Side-chain changes in a minibinder for a bacterial PRC-barrel protein

The target is a bacterial PRC-barrel domain-containing protein: MRLCELREKEVINICDGKRLGCIVDLEFDVCTGKIEAVIIPGPGKIWGFLGTECEYVIPFACIRKIGPDIVLVEIQEEKFLHKNSS

The starting design is a 94-residue minibinder: SNNYEGPLSEEEMNKLFPVLMTAARFWKKKVKSVKYGLDPRIKSEKEKREVLEELRDNVRGFQKVLSLLADDMTESQYDKVFKVLDKTEKILDQ

Predicted starting complex, target first:
Amino acid sequence: MRLCELREKEVINICDGKRLGCIVDLEFDVCTGKIEAVIIPGPGKIWGFLGTECEYVIPFACIRKIGPDIVLVEIQEEKFLHKNSS
Amino acid sequence: SNNYEGPLSEEEMNKLFPVLMTAARFWKKKVKSVKYGLDPRIKSEKEKREVLEELRDNVRGFQKVLSLLADDMTESQYDKVFKVLDKTEKILDQ
């Protein structure tokens, strides 16, 4: 799967059915080449209008399934929502 | 853990099924509370309509999850989740 294909999919949390948005960035370990997390813009602003004050940093291990149009995650939303204060 | 694109195992699906049911029942209860005027935080018909639209969006998200997992679920698991979501959507449409 190419990254562009992954980024076009909608991320949905299985715990509540909430649409979290689309992946805009990845964190990976350069030593192993493994993807560690996916980054999704947080609630509030759409990416590109102004800086998003929050973002979801979701560990790749929280992904349960990758379908044609959906990436399914299992998260407690507040645990992985990070404010852009640092 | 490594079958992201393939079907979930029976064991994996059996662990996720209670999570799906808990969430579906939560949204049904929430929709009923708002629709039938039992939520004291809602002060106006405009606010009620706006909250119901947000709840409909969440229910539609669950319908997409159910569709994605349909081939991984037993017929019984699918029917149980579907019944709760279908009832919830019918309440929203009243």

The site centers on the target's hydrophobic strand residues I12, I70 and L72 and the loop from I14 to G17, with the charged E10, R19 and K65 alongside. The binder's first helix lies against that loop, and its second helix covers the strands. A loop near the binder's N-terminus reaches target M1, F60, I63 and I66.

Every structure and outcome here is computed, and none comes from a binding measurement. Each mutant is compared with the parent sequence, meaning the best design up to that point.

1. What does A23E/L69H do? Prediction: it underperforms the parent sequence in silico by a wide margin. Binder A23, in the first helix, only grazes target I14, C15 and D16, while L69, in the second, rests on target L72. The mutant cannot be placed reliably on the target. A glutamate near target D16 could be repelled, and histidine could spoil a hydrophobic contact, but the two effects cannot be separated.

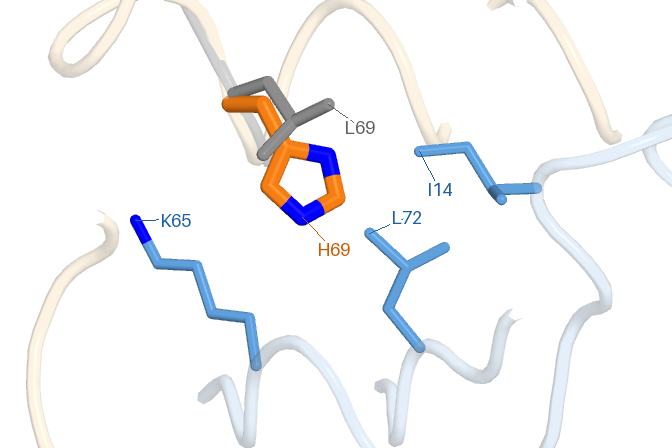
L69H with the mutant overlaid on the parent's pose, showing the old side chain in gray, the new one in orange and target I14, K65 and L72 in blue. Dashes in these pictures mark polar contacts in a single prediction; only those that persist from model to model count as bonds in the text.

2. How does L8K fare? Prediction: this mutant severely underperforms in silico. L8 sits in the binder's N-terminal loop and only brushes target R64, yet with lysine there, no dependable binding mode emerges. So light a contact explains little, though repulsion between the new positive charge and that arginine is one possibility.

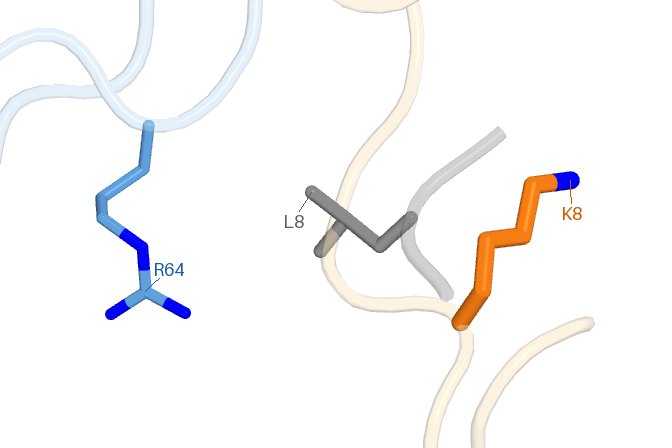
The binder's L8K change beside target R64.

3. What happens with F62L? Prediction: it greatly outperforms in silico and becomes the parent sequence. In the second helix, leucine lies against target D16 and G17 just as phenylalanine does, and binder V19 gains a contact with target I14. Since position 62 keeps the same partners, the benefit may be one of fit, with a smaller nonpolar side chain letting the helices settle against the target loop.

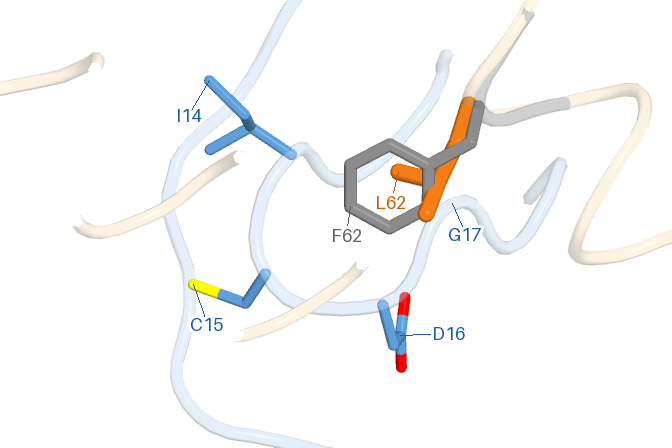
F62L next to target I14, C15, D16 and G17.

4. What is the effect of Y4W/D72Q? Prediction: the pair underperforms heavily in silico. In the parent, loop residue Y4 nestles against target F60, I63 and I66 and shares a backbone hydrogen bond with I66, while D72 in the second helix forms a salt bridge with target K65. The mutant yields no trustworthy complex. Tryptophan may be too large for the tyrosine's place, and neutral glutamine cannot keep the charge pair, so either change could be responsible.

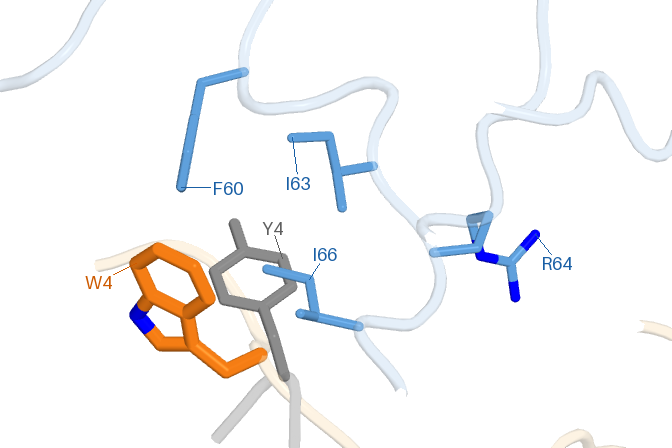
Y4W among target F60, I63, R64 and I66.

5. Where does A23R leave the design? Prediction: it underperforms in silico, far behind the parent sequence. An alanine that scarcely reaches target I14, C15 and D16 becomes a long, charged residue, and the binder's placement turns uncertain. Arginine might seem a natural partner for target D16, but there is probably too little room for it.

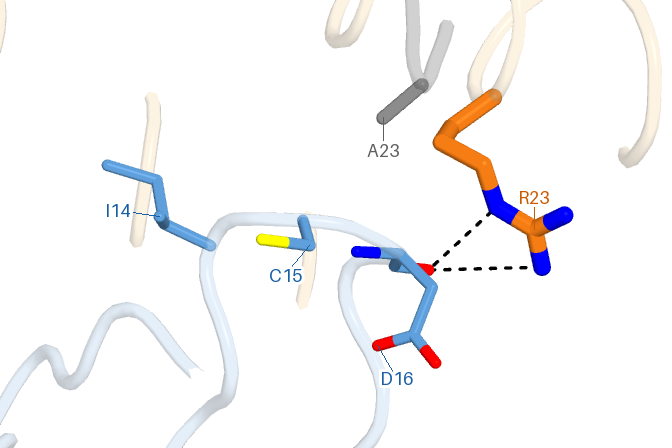
A23R facing target I14, C15 and D16.

6. How does K64R compare? Prediction: it outperforms the parent sequence in silico and is carried forward. At this second-helix position, both residues form a salt bridge with target E10, lie across target I12 and I70, and sit near the like charge of target R19. The unchanged contacts do not explain the gain, though arginine's broad, flat guanidinium group may offer better geometry for pairing with the glutamate.

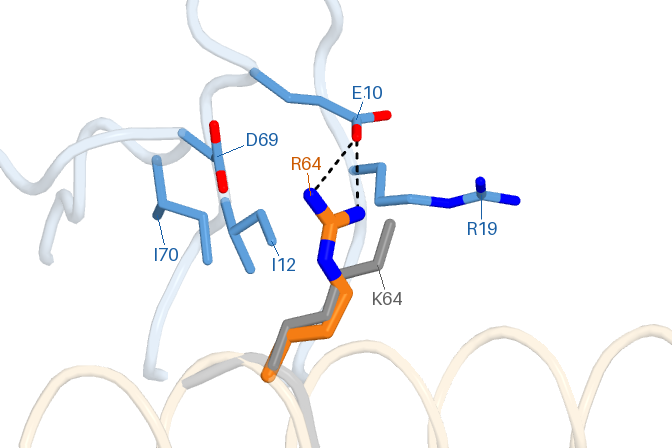
Binder K64R with target E10, I12, R19, D69 and I70.

7. What comes of L20K? Prediction: in silico, it underperforms by a long way. The parent's L20, in the first helix, leans on target I14, whereas the mutant finds no convincing position on the target. The likely cost is a charged group, which needs water or a partner, pressed against a hydrophobic side chain.

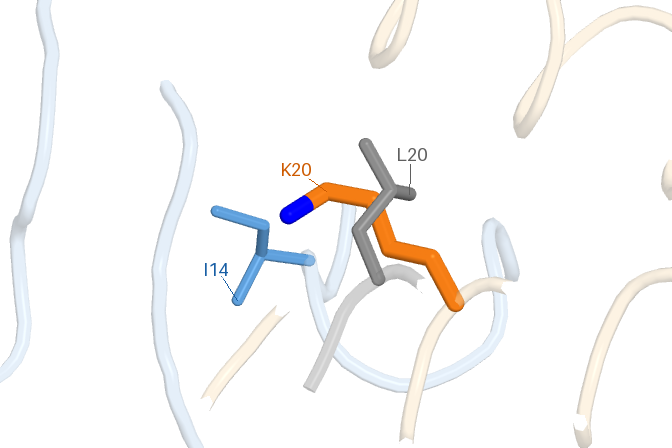
L20K alongside target I14.

8. What about L16H/L68Y? Prediction: the combination strongly underperforms in silico. In the first helix, L16 touches target I14 and R64, but histidine merely skims target E74. In the second, tyrosine keeps L68's contacts with target K65, I70 and L72, adds G67 and P68, and hydrogen bonds to K65 and D69. Elsewhere, binder W27 gains target K18, while binder E5 loses target M1 and binder L62 loses target D16. Lost packing at position 16 may outweigh the additions, or the bulky tyrosine may itself shift the binder.

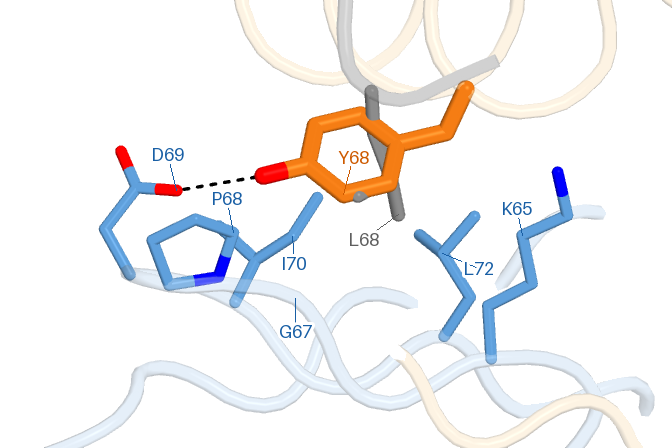
L68Y surrounded by target K65, G67, P68, D69, I70 and L72.

9. How does E5W/W27L turn out? Prediction: it outperforms in silico, and both changes join the parent sequence. In the binder's loop, E5 contacts only target M1, while tryptophan also reaches I66. In the first helix, W27 lies on target D16 and hydrogen bonds to its backbone, whereas leucine hardly meets it. Binder A23 now sits against target C15. Extra hydrophobic contact in the loop, a closer approach of the helix, or both could account for the gain.

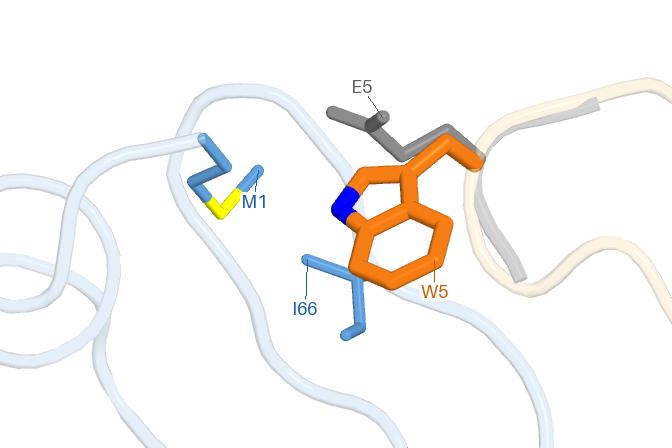
E5W near target M1 and I66.

10. What follows from L16A/L62Y? Prediction: it underperforms sharply in silico. Alanine gives up L16's packing against target I14 and R64, keeping only a faint touch on I14. Tyrosine at 62 still covers target D16 and G17 and adds hydrogen bonds to the backbone from I14 to G17, but binder V65 loses target I14. Weaker coverage of that isoleucine is a plausible cause, as is the return of an aromatic ring at 62.

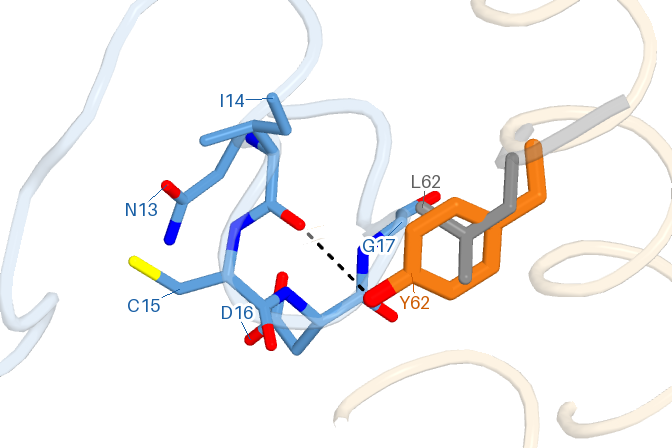
L62Y beside the target stretch from N13 to G17.

11. How does the design respond to R64N/L68V? Prediction: it underperforms in silico, and the drop is large. Asparagine at binder position 64 keeps target I70 but loses both the E10 salt bridge and the I12 contact. Valine at 68 retains leucine's partners, target K65, I70 and L72. The visible losses point to position 64, although valine is shorter than leucine and less suited to a helix, so it may contribute too.

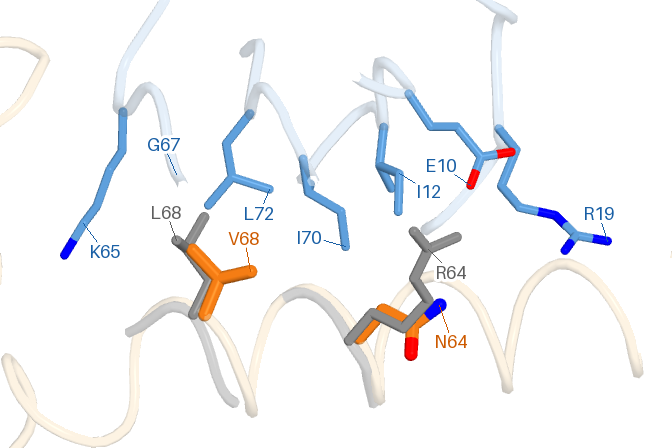
Binder R64N/L68V with target E10, I12, R19, K65, G67, I70 and L72.

12. What does L62K bring? Prediction: the mutant greatly underperforms the parent sequence in silico. Leucine's contacts with target D16 and G17 give way to a complex too uncertain to interpret. Although an aspartate is nearby, this position seems to need a compact nonpolar group against the loop more than a complementary charge.

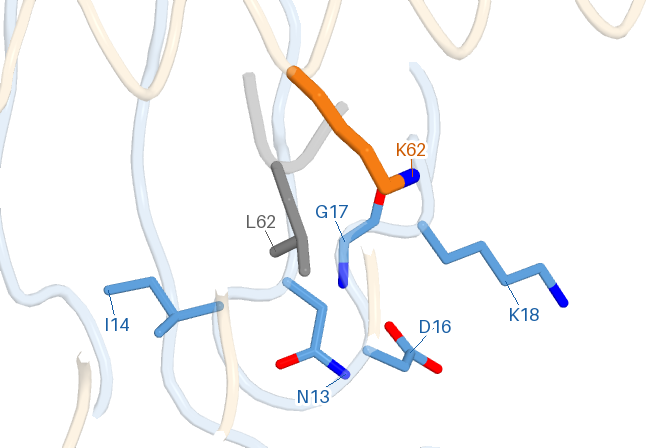
L62K near target N13, I14, D16, G17 and K18.

13. And A23W? Prediction: it underperforms drastically in silico. The parent's alanine tucks against target C15, and with tryptophan no reliable arrangement is found. Together with the arginine result, and the glutamate tried in a pair, this suggests a limit on size at binder position 23, whatever the charge.

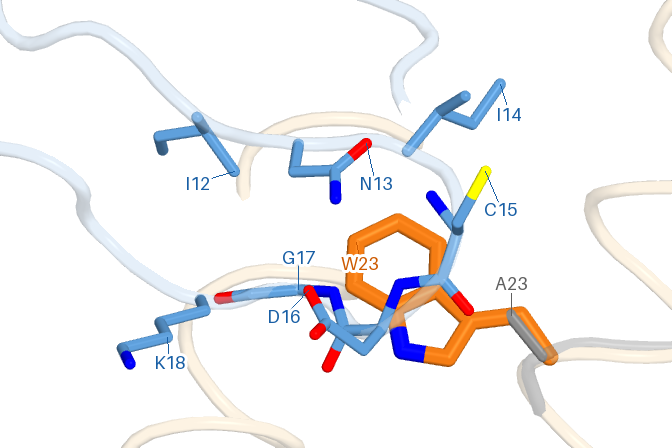
A23W with the mutant overlaid on the parent's pose, alongside target residues I12 through K18.

14. What is the result of R64Y? Prediction: in silico, the parent sequence far outperforms it. Tyrosine preserves the packing on target I12 and I70 and removes the like charge near R19, but forfeits the salt bridge with E10. Binder V19 gains target E74, while binder L62 loses target D16 and binder L68 loses target K65. Packing alone appears insufficient here, which supports a role for the charge pair.

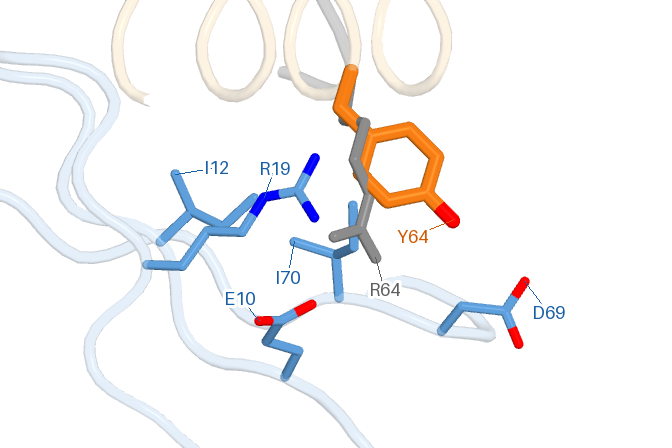
Binder R64Y among target E10, I12, R19, D69 and I70.

15. How does V65H perform? Prediction: it underperforms in silico by a large margin. Binder V65, in the second helix, sits among target I12, I14 and L72, and the histidine mutant has no well-defined docking position. A larger, polar ring probably suits neither the space nor the chemistry of this hydrophobic patch.

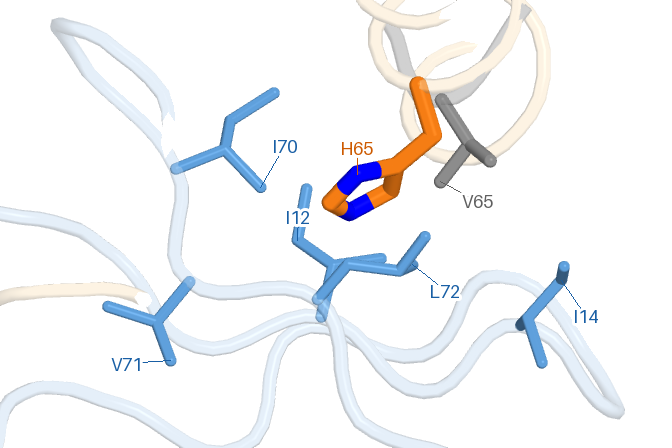
V65H with the mutant overlaid on the parent's pose, showing target I12, I14, I70, V71 and L72.

16. Where does W5V/V65I land? Prediction: it roughly ties in silico, and the parent sequence stays. Valine at binder position 5 only brushes target M1, K65 and I66, where tryptophan lies against M1 and I66. Isoleucine at binder position 65 keeps the contacts with target I12, I14 and L72. Both changes may be harmless, or a gain from one may offset a loss from the other.

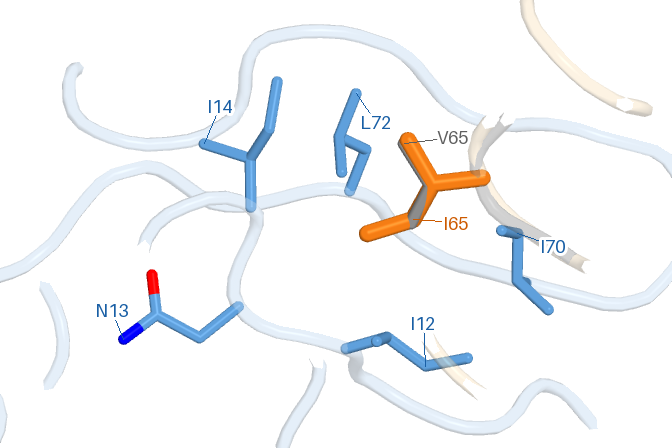
V65I with target I12, N13, I14, I70 and L72.

17. What happens with L68M? Prediction: it is about level with the parent sequence in silico and is not kept. Methionine holds leucine's contacts with target K65, I70 and L72 and adds I66, while binder L8 picks up target K65. The added contacts bring no clear benefit, suggesting that either medium-sized hydrophobic residue covers this surface adequately.

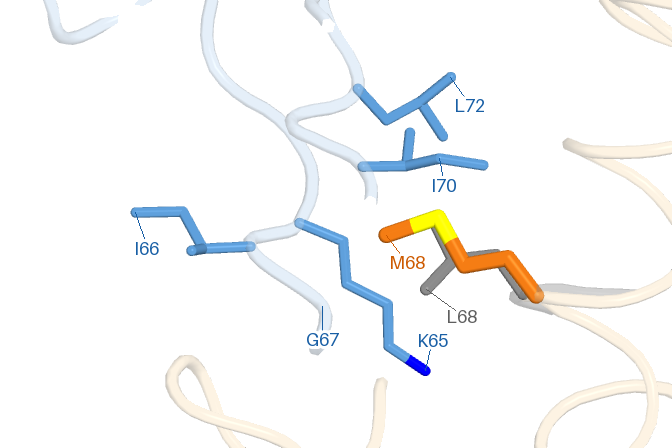
L68M beside target K65, I66, G67, I70 and L72.

18. How does L20P/R64N fare? Prediction: this pair underperforms severely in silico. Proline still touches target I14, as leucine does, but asparagine keeps only target I70, without the E10 salt bridge or the I12 contact. Binder V19 gains target I14, and binder L16 loses the target's R64. The missing charge pair is a likely cost, and proline, which lacks a backbone amide hydrogen, may also distort the first helix.

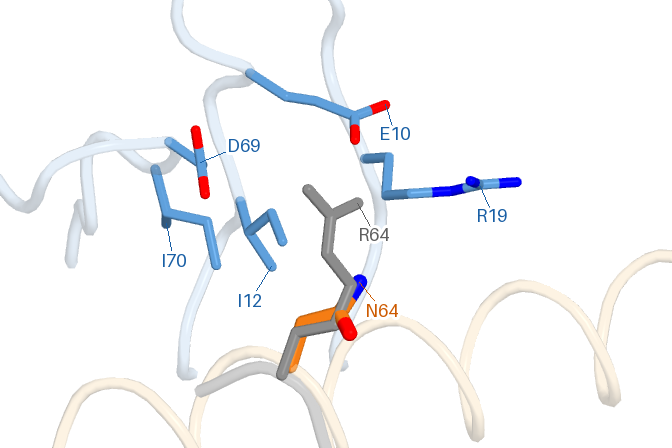
Binder R64N with target E10, I12, R19, D69 and I70.

The best design overall carries E5W/W27L/F62L/K64R. It far outperforms the starting design in silico, and its interface is predicted with confidence.

Its sequence is: SNNYWGPLSEEEMNKLFPVLMTAARFLKKKVKSVKYGLDPRIKSEKEKREVLEELRDNVRGLQRVLSLLADDMTESQYDKVFKVLDKTEKILDQ

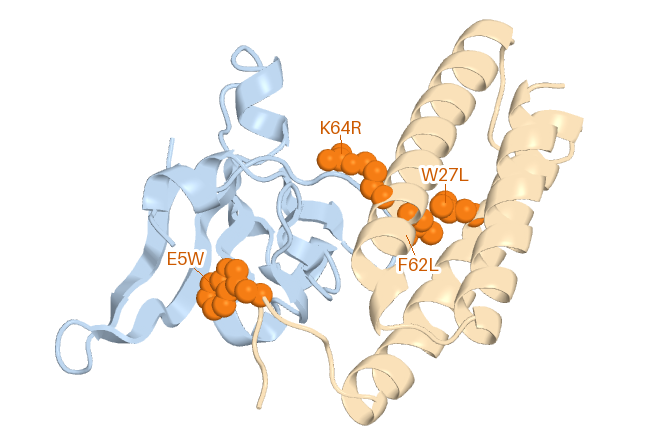
The final complex, with the target in pale blue, the binder in pale orange and the side chains that differ from the start as orange spheres.

For this target, the predictions favor a close-fitting aliphatic surface over I12, I14, I70 and L72. The binder supplies it with L16 and L20 from the first helix and V65, L68 and L69 from the second. Methionine is tolerated at binder position 68, as is isoleucine at 65 when paired with W5V. Against the target loop from C15 to G17, modest size is preferred: binder V19 and A23 meet C15, and leucine does much better than phenylalanine at 62.

Around that core, the predictions favor a long, positive side chain at binder position 64, preferably arginine, to pair with target E10. The best design also keeps D72 opposite target K65 and Y4 against target F60, I63 and I66, though these two are only changed together. Tryptophan at 5 and leucine at 27 are favored as a pair, with neither shown to be essential.

The changes to avoid, by these predictions, are bulk at binder position 23, lysine at 8, 20 or 62, histidine at 65, and loss of the positive charge at 64. Replacing L16 also looks risky, though that evidence comes only from double mutants. In those same mutants, new hydrogen bonds fail to rescue the design, so preserving the nonpolar fit appears to be the safer priority.